# Mutating a minibinder against a ComF family protein

A valine sits among the arginines of a helix in our target, a ComF family protein, offering a nonpolar foothold on a positively charged surface. The binder facing it is a helical miniprotein of 65 residues.

Target sequence: MPPLACPICGLPLPPVEEQEIHVCGACLSDPPPYESHASAYVYRGPVRSLLLLYKERRRYPLAHLLAGALVKAAGRRWPQEKWDLVVGVPSPLRRVLVRGFEPAGLLAAHAARLMGLPHRRFLRLRRAPRPQKGLSAAARRRNLSGAFVADPKVRGLRILLVDDIRTTGATLREASRVLRRAGARVHCATVATTLPRLLDLMEGEAGGGQSQEPDQDGVTEDPRTANSSATPGSEPGRCPP

Starting binder: MTPLQKFQQFLKEEYGEEEAREMNNSPLENALEFFKEEYDDPEEIKEAEEVYEEIMREYEEWLKR

In silico complex, binder last:
């Protein structure tokens, strides 16, 4: 039985009797601006530890490994897709300086090299507003609406937009919206994505209280995932329609 | 506390636990120099310098409390 996943966001879906491909409820009610999203893994267990190590310890050598997984997932999901450009989701400059690197940008650079494509910083983030005390992490992330700026040179390009972790998908939606308005077609690829049920399980495993979002660069992410088990697919990447 | 531990506490109090946990274990000026080596757009470099100065000004004010 083939794995079932939302053809847009890549959300793993439970097997159904009809064996029909279904768009998930979120994408059906509010279609994202990107063509499709794929993730290499679900954000849990060893993958969560690896991504925390990558982000919190400045482990540059992990970028090659993680980008390889991301590129493989994209190639399996979209074997016919061709892209012109790889773009990373930018981080707020304060977080880049505090962290000492830009996680999605570094992944995008490695992914581009593996795919034989250019990597350009054609998506930027305006200087983020100072976080207000008392706001939840989710509320602070939502306050970044309109913060992305696309370079006009993206017009007519097919872009692979890269990020490390997708949680709610709001970051990918907003970044893709800006790129699409500038004239690009966008597919999204991430190393890992969270699941709504996984978030509940992680709260139970962590001694449960408040949900803890993975550290994100000032923007929210969709809690859904397309992991390596979402679609068995051909390699390599080619342009889908 | 060490100077980096003080800076981490500043980040925790002013920007939250997530940002404090992600802090590099080296001075902020080293991160700015690394940024200038990795990025070649003059406008981005100028913005990074401005953000660096803003962070340091806020930190110096926090130290006086």
């Amino acid at each position: 039985m083939p794995p079932l996943a939302c053809p847009i966001c890549g959300l793993p879906l439970p097997p159904v009797e009809e064996q029909e491909i279904h768009v998930c409820g979120a994408c059906l009610s509010d279609p994202p601006p990107y063509e499709s999203h794929a993730s290499a893994y679900v954000y849990r267990g060893p993958v969560r530890s690896l991504l925390l190590l990558y982000k919190e310890r400045r482990r540059y050598p992990l970028a090659h490994l993680l980008a390889g997984a991301l590129v493989k997932a994209a190639g399996r999901r979209w074997p016919q897709e061709k892209w012109d450009l790889v773009v990373g989701v930018p981080s707020p400059l304060r977080r880049v300086l505090v962290r000492g690197f830009e996680p999605a940008g570094l992944l995008a650079a490695h992914a581009a090299r593996l795919m034989g494509l250019p990597h350009r910083r054609f998506l930027r983030l305006r200087r983020a507003p100072r976080p207000q005390k008392g706001l939840s992490a989710a509320a602070r992330r939502r306050n970044l609406s309109g913060a992305f700026v696309a370079d006009p040179k993206v017009r007519g390009l097919r872009i692979l937009l890269v990020d490390d972790i997708r949680t709610t998908g709001a970051t990918l939606r907003e970044a893709s919206r800006v790129l699409r308005r500038a004239g690009a077609r966008v597919h999204c690829a991430t190393v890992a994505t969270t699941l709504p049920r996984l978030l509940d399980l992680m709260e139970g495993e962590a001694g449960g209280g408040q949900s803890q979002e993975p550290d994100q660069d000032g923007v929210t992410e969709d809690p859904r995932t397309a992991n390596s088990s979402a679609t068995p697919g051909s390699e390599p990447g080619r342009c889908p329609p | 506390m060490t100077p980096l531990q003080k800076f981490q506490q500043f980040l925790k109090e002013e920007y939250g636990e997530e940002e404090a946990r992600e802090m590099n274990n080296s001075p902020l000026e080293n991160a700015l120099e690394f940024f200038k080596e990795e990025y070649d757009d003059p406008e981005e470099i100028k913005e990074a310098e401005e953000v660096y100065e803003e962070i340091m000004r806020e930190y110096e004010e926090w130290l006086k409390r």

That valine is target V98. With L93 and L97, it forms a hydrophobic patch bordered by R94, R95 and R99. All structures and outcomes here are predictions from a structural model, unverified by experiment. Each variant is made from the baseline, the best design so far. Mutations arrive in threes, so individual effects can only be inferred.

## E13R, Y15A, E44R

E13R, Y15A and E44R send predicted binding far below the starting baseline. Originally, binder Y15 rests against target R94 and R130, while binder E44 pairs with target R121 and R124. The variant cannot be placed reliably, but an arginine facing arginines plausibly causes repulsion.

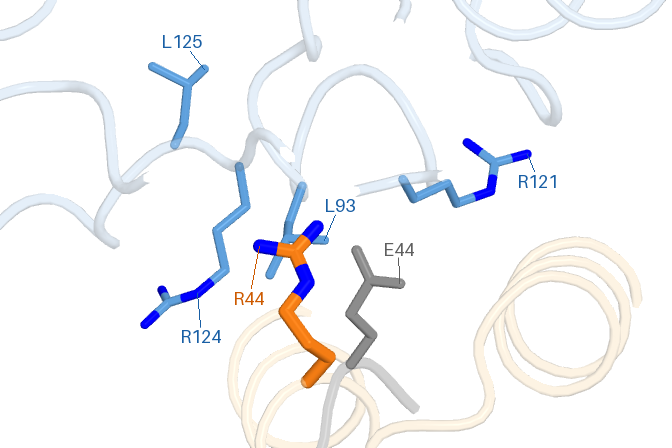
E44R near target R121 and R124, with the old side chain gray, the new one orange and target residues blue. The close-ups each come from a single predicted structure, whose polar contacts are dashed; the text follows the consensus of the predictions, so the two can differ.

## N24S, A31G, E38L

With N24S, A31G and E38L, this is likely a better binder than the baseline. The pose shifts, and binder S24 and G31 only graze the target. On helix 3, however, L38 meets target G105 and L106, where glutamate had no stable partner. This added nonpolar contact may drive the gain. All three mutations carry forward.

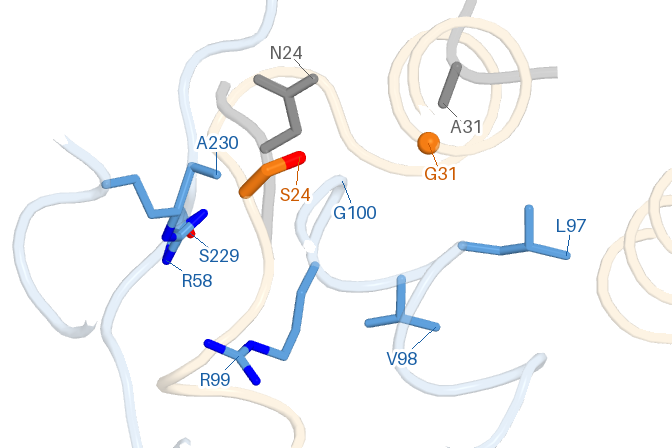
N24S and A31G near target R58, L97, V98 and G100.

## E22V, Y52F, E58A

If E22V, Y52F and E58A are made, the binder is expected to bind worse. On helix 2, V22 gives up glutamate's salt bridge to target R95 and scarcely reaches R99, perhaps because valine is too short. Binder A58 loses target R94 and R130, while position 52 stays peripheral.

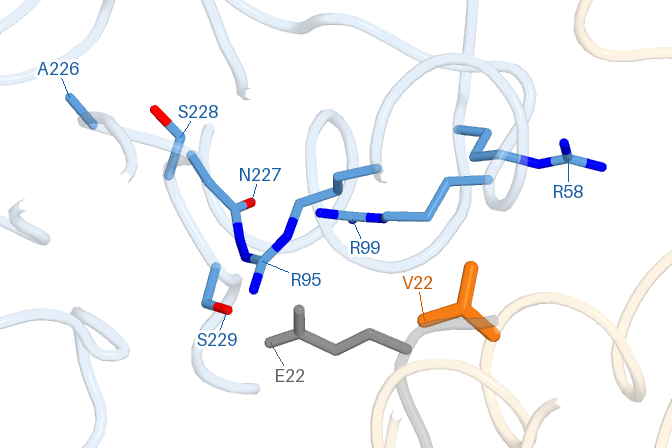
E22V beside target R58, R95 and R99.

## E14I, Y15E, G31Q

E14I, Y15E and G31Q leave predicted binding about flat. On helix 1, I14 loses salt bridges to target R130 and K133, but binder E15 forms one with target R94. Binder Q31 settles against target L97 and G100. Gains and losses may cancel, and the baseline stays.

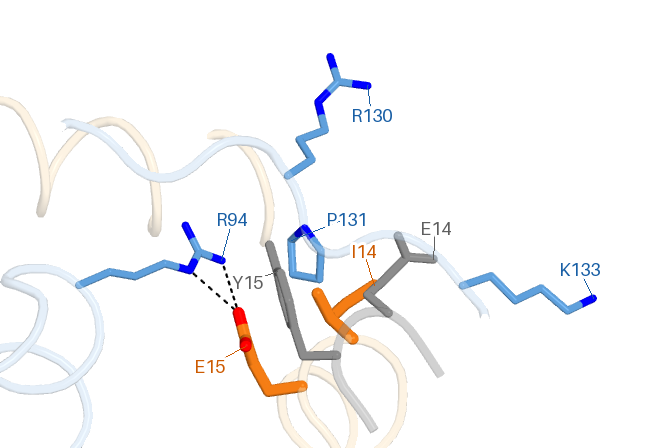
Y15E and E14I near target R94, R130 and K133.

## E18N, L32F, E50K

E18N, L32F and E50K likely make a much poorer binder. The pose shifts, and none of the new residues holds a contact. Binder L32 had covered target L97, and binder E50 had paired with target R127. Phenylalanine may fit the patch poorly, while lysine brings a like charge toward the arginine.

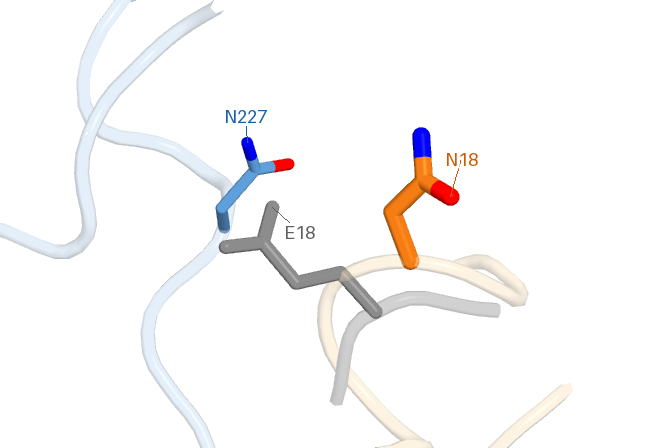
E18N near target N227, with the old binder overlaid on the new pose.

## Y39H, E50M, E58P

If Y39H, E50M and E58P are made, the binder is predicted to bind far worse. Binder H39 preserves the loop's hydrogen bond to target E102, but binder M50 cannot form a salt bridge with target R127. Proline, lacking a backbone amide hydrogen, may also distort helix 4.

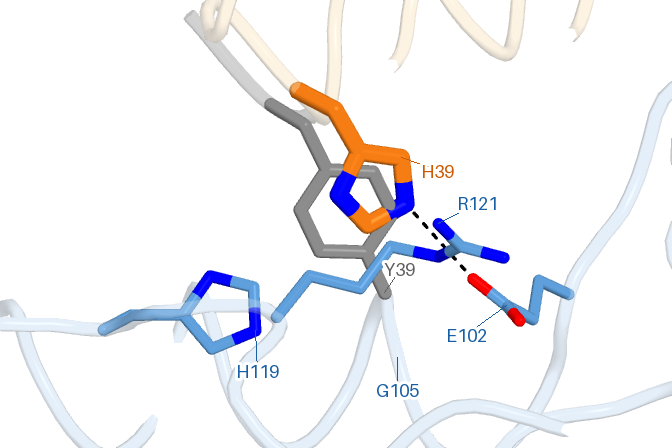
Y39H beside target E102, H119 and R121.

## Y15F, L28I, I55F

Y15F, L28I and I55F lower modelled binding. Without its hydroxyl, binder F15 lets go of target R94. Binder I28 only brushes target V98, whereas leucine covered both L97 and V98. These losses may outweigh binder F55's new contact with target V98.

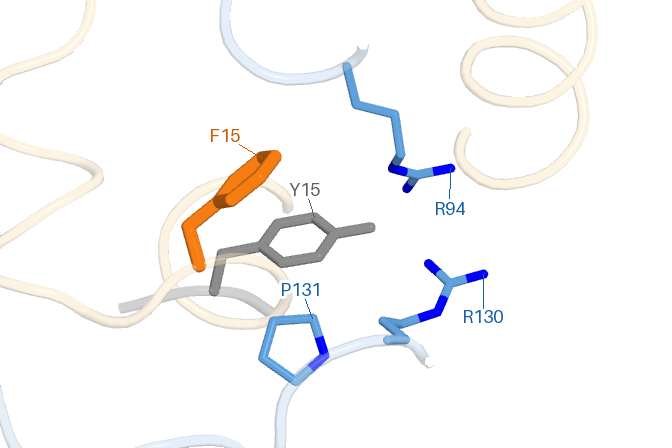
Y15F near target R94, R130 and P131.

## N25K, G31Q, V51E

The variant carrying N25K, G31Q and V51E is likely a poorer binder. Binder K25 has no partner, but binder Q31 hydrogen-bonds to target V98's backbone, and binder E51 gains salt bridges to target R94 and R127. Meanwhile, binder L28 and L32 leave the hydrophobic patch, suggesting that the polar gains do not repay the lost packing.

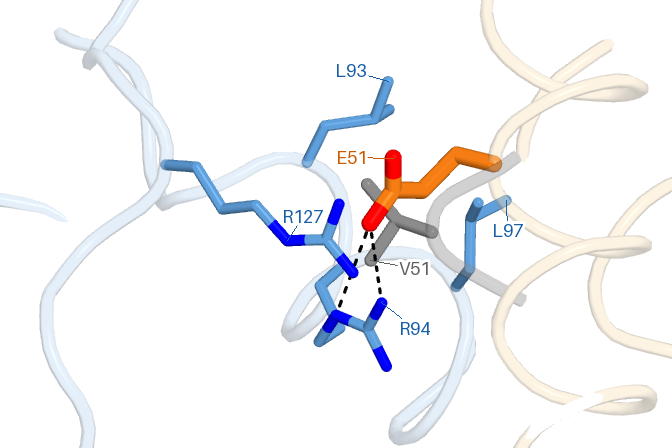
V51E among target L93, R94, L97 and R127.

## E18R, E22D, E58L

With E18R, E22D and E58L, the binder is expected to bind worse. Binder D22 keeps its charge but only skims target R95 and R99, suggesting that reach matters here. Neither R18 nor L58 of the binder engages the target, and binder L28 slips off target L97.

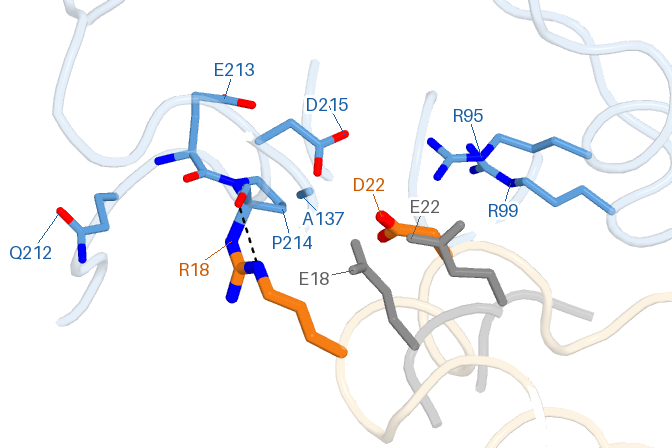
E18R and E22D near target R95, R99 and A137.

## E18D, M23F, L32D

E18D, M23F and L32D bring computed binding sharply down. In a shifted pose, binder D18 pairs with target R141, and binder F23 retains methionine's contact with target V98. Binder D32 abandons target L97, a likely cost because a carboxylate is a poor partner for leucine.

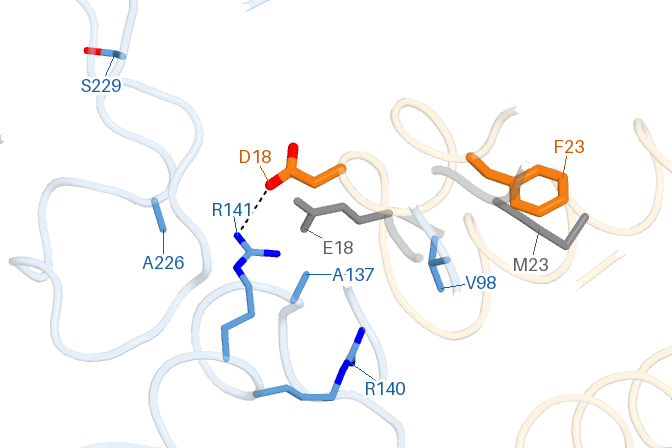
M23F and E18D near target V98, A137 and R141.

## E22M, P27G, F34R

E22M, P27G and F34R likely yield a better binder. Binder M22 lies along target E56 and R99, while binder E18 and E19 gain salt bridges to that arginine. This may offset the narrower packing at binder position 34, where arginine adds a hydrogen bond to target Y60. Loop position 27 remains marginal. This variant becomes the baseline.

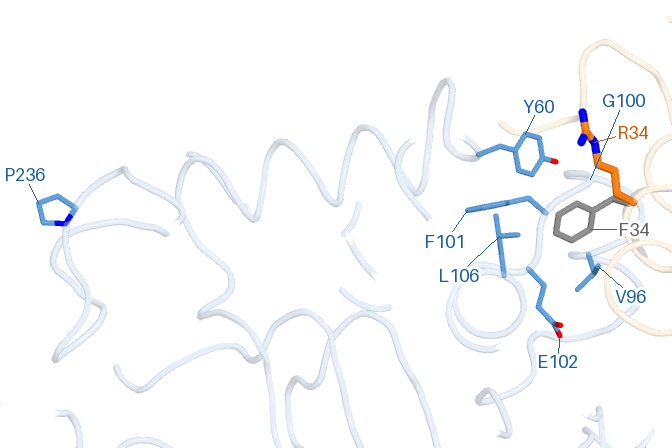
F34R beside target Y60, V96 and G100.

## S24T, L38N, I55F

If S24T, L38N and I55F are made, the binder is predicted to bind far worse. In the current baseline, binder S24 shares a backbone hydrogen bond with target V98, which threonine loses as the pose shifts. Polar binder N38 pulls back from target L106, and binder F55 moves from target R94 to V98. Any of these could contribute.

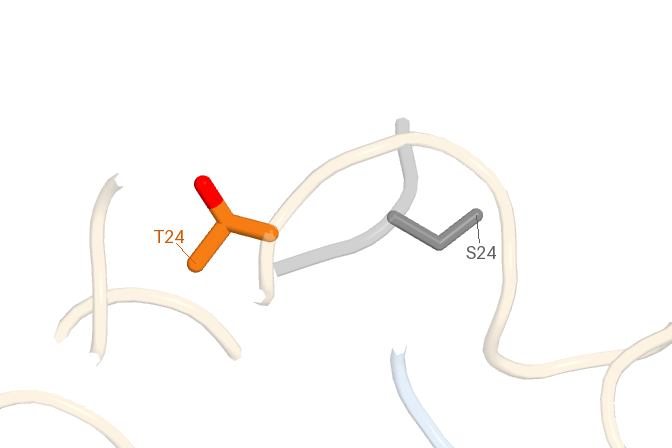
S24T, with the old binder overlaid on the new pose and no target residue near enough to draw.

## G27Y, F35Y, I55Y

G27Y, F35Y and I55Y cut predicted binding steeply. Binder Y27 stays marginal, binder Y35 adds a hydrogen bond to target R121, and binder Y55 spreads onto target L97 and V98. Yet binder L28 loses target L97, and the salt bridges to target R99 disappear. The larger side chains may displace their neighbours.

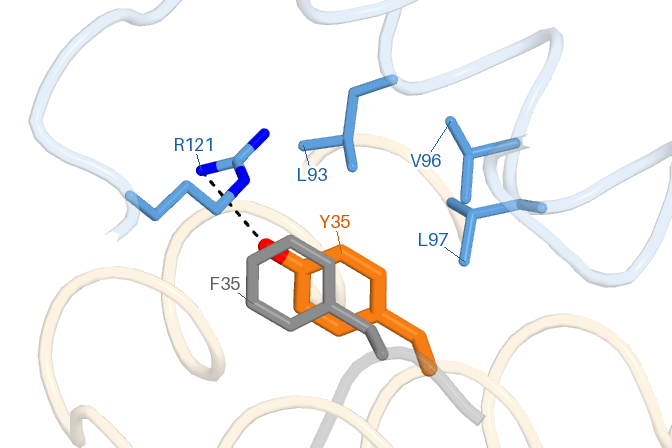
F35Y among target L93, V96, L97 and R121.

## M22S, S24A, L32D

M22S, S24A and L32D likely give a poorer binder. The pose shifts, short binder S22 loses target R99, and binder A24 trades its backbone bond with target V98 for one with R59. Binder D32 again leaves target L97, consistent with that spot preferring a nonpolar partner.

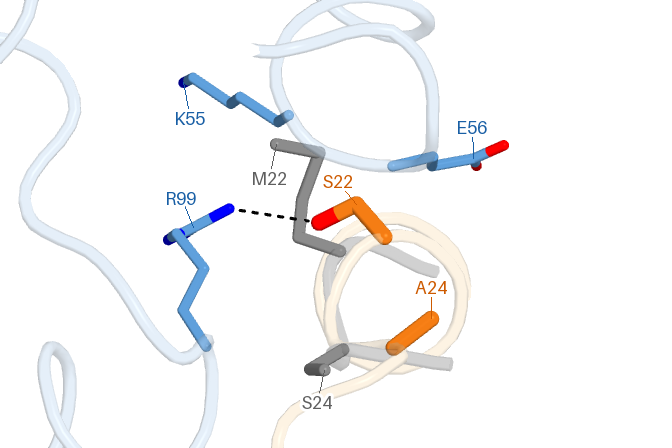
M22S and S24A near target K55, E56 and R99, with the old binder overlaid on the new pose.

## E14K, E44D, E58D

If E14K, E44D and E58D are made, the binder is expected to bind better. On helix 4, D44 exchanges a salt bridge with target R120 for bridges to R121 and R124, a plausible source of the gain. Binder K14 and D58 have no lasting contacts, so the bridge from binder E58 to target R94 appears dispensable. These mutations are kept.

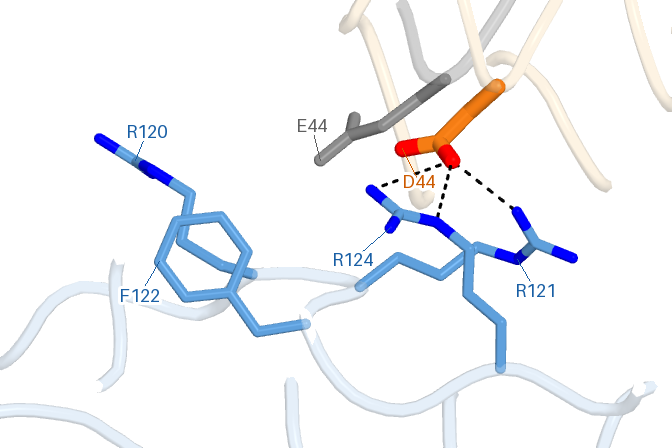
E44D beside target R120, R121 and R124.

## What this target wants

The best design combines E14K, E22M, N24S, P27G, A31G, F34R, E38L, E44D and E58D. It is predicted to bind far better than the start, with a confidently modelled interface.

Final binder: MTPLQKFQQFLKEKYGEEEARMMSNSGLENGLERFKELYDDPEDIKEAEEVYEEIMRDYEEWLKR

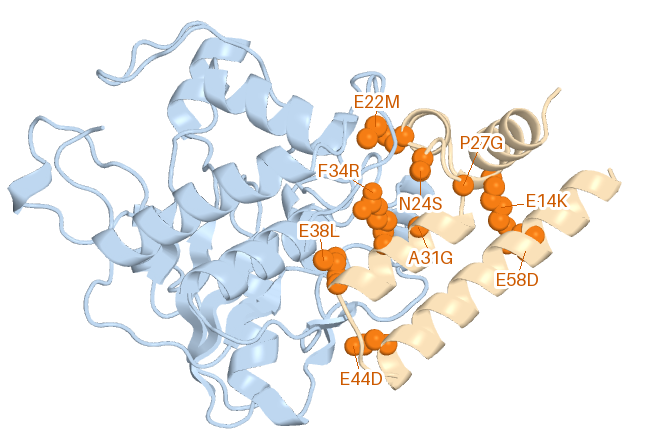
The final complex, with the target pale blue, the binder pale orange and mutated side chains as orange spheres.

The predictions favor a nonpolar centre, with binder L11, M23, L28, L32, F35 and V51 covering target L93, L97 and V98. Binder L38 extends that surface to target L106. Binder S24 supplies a backbone hydrogen bond to target V98, binder Y39 hydrogen-bonds to target E102, and a long side chain at binder position 22 reaches target R99.

Around the rim, they favor acids facing arginines: binder E18 and E19 toward target R99 and its neighbours, binder D44 and E47 toward target R121, and binder E50 and E54 toward target R127.

They disfavor variants that replace binder L32, shorten position 22, put an aromatic ring at 55, or remove the negative charge at 44 or 50, although none of these changes is tested alone. The most frequent warning sign is binder L28 losing target L97, even when new contacts appear elsewhere.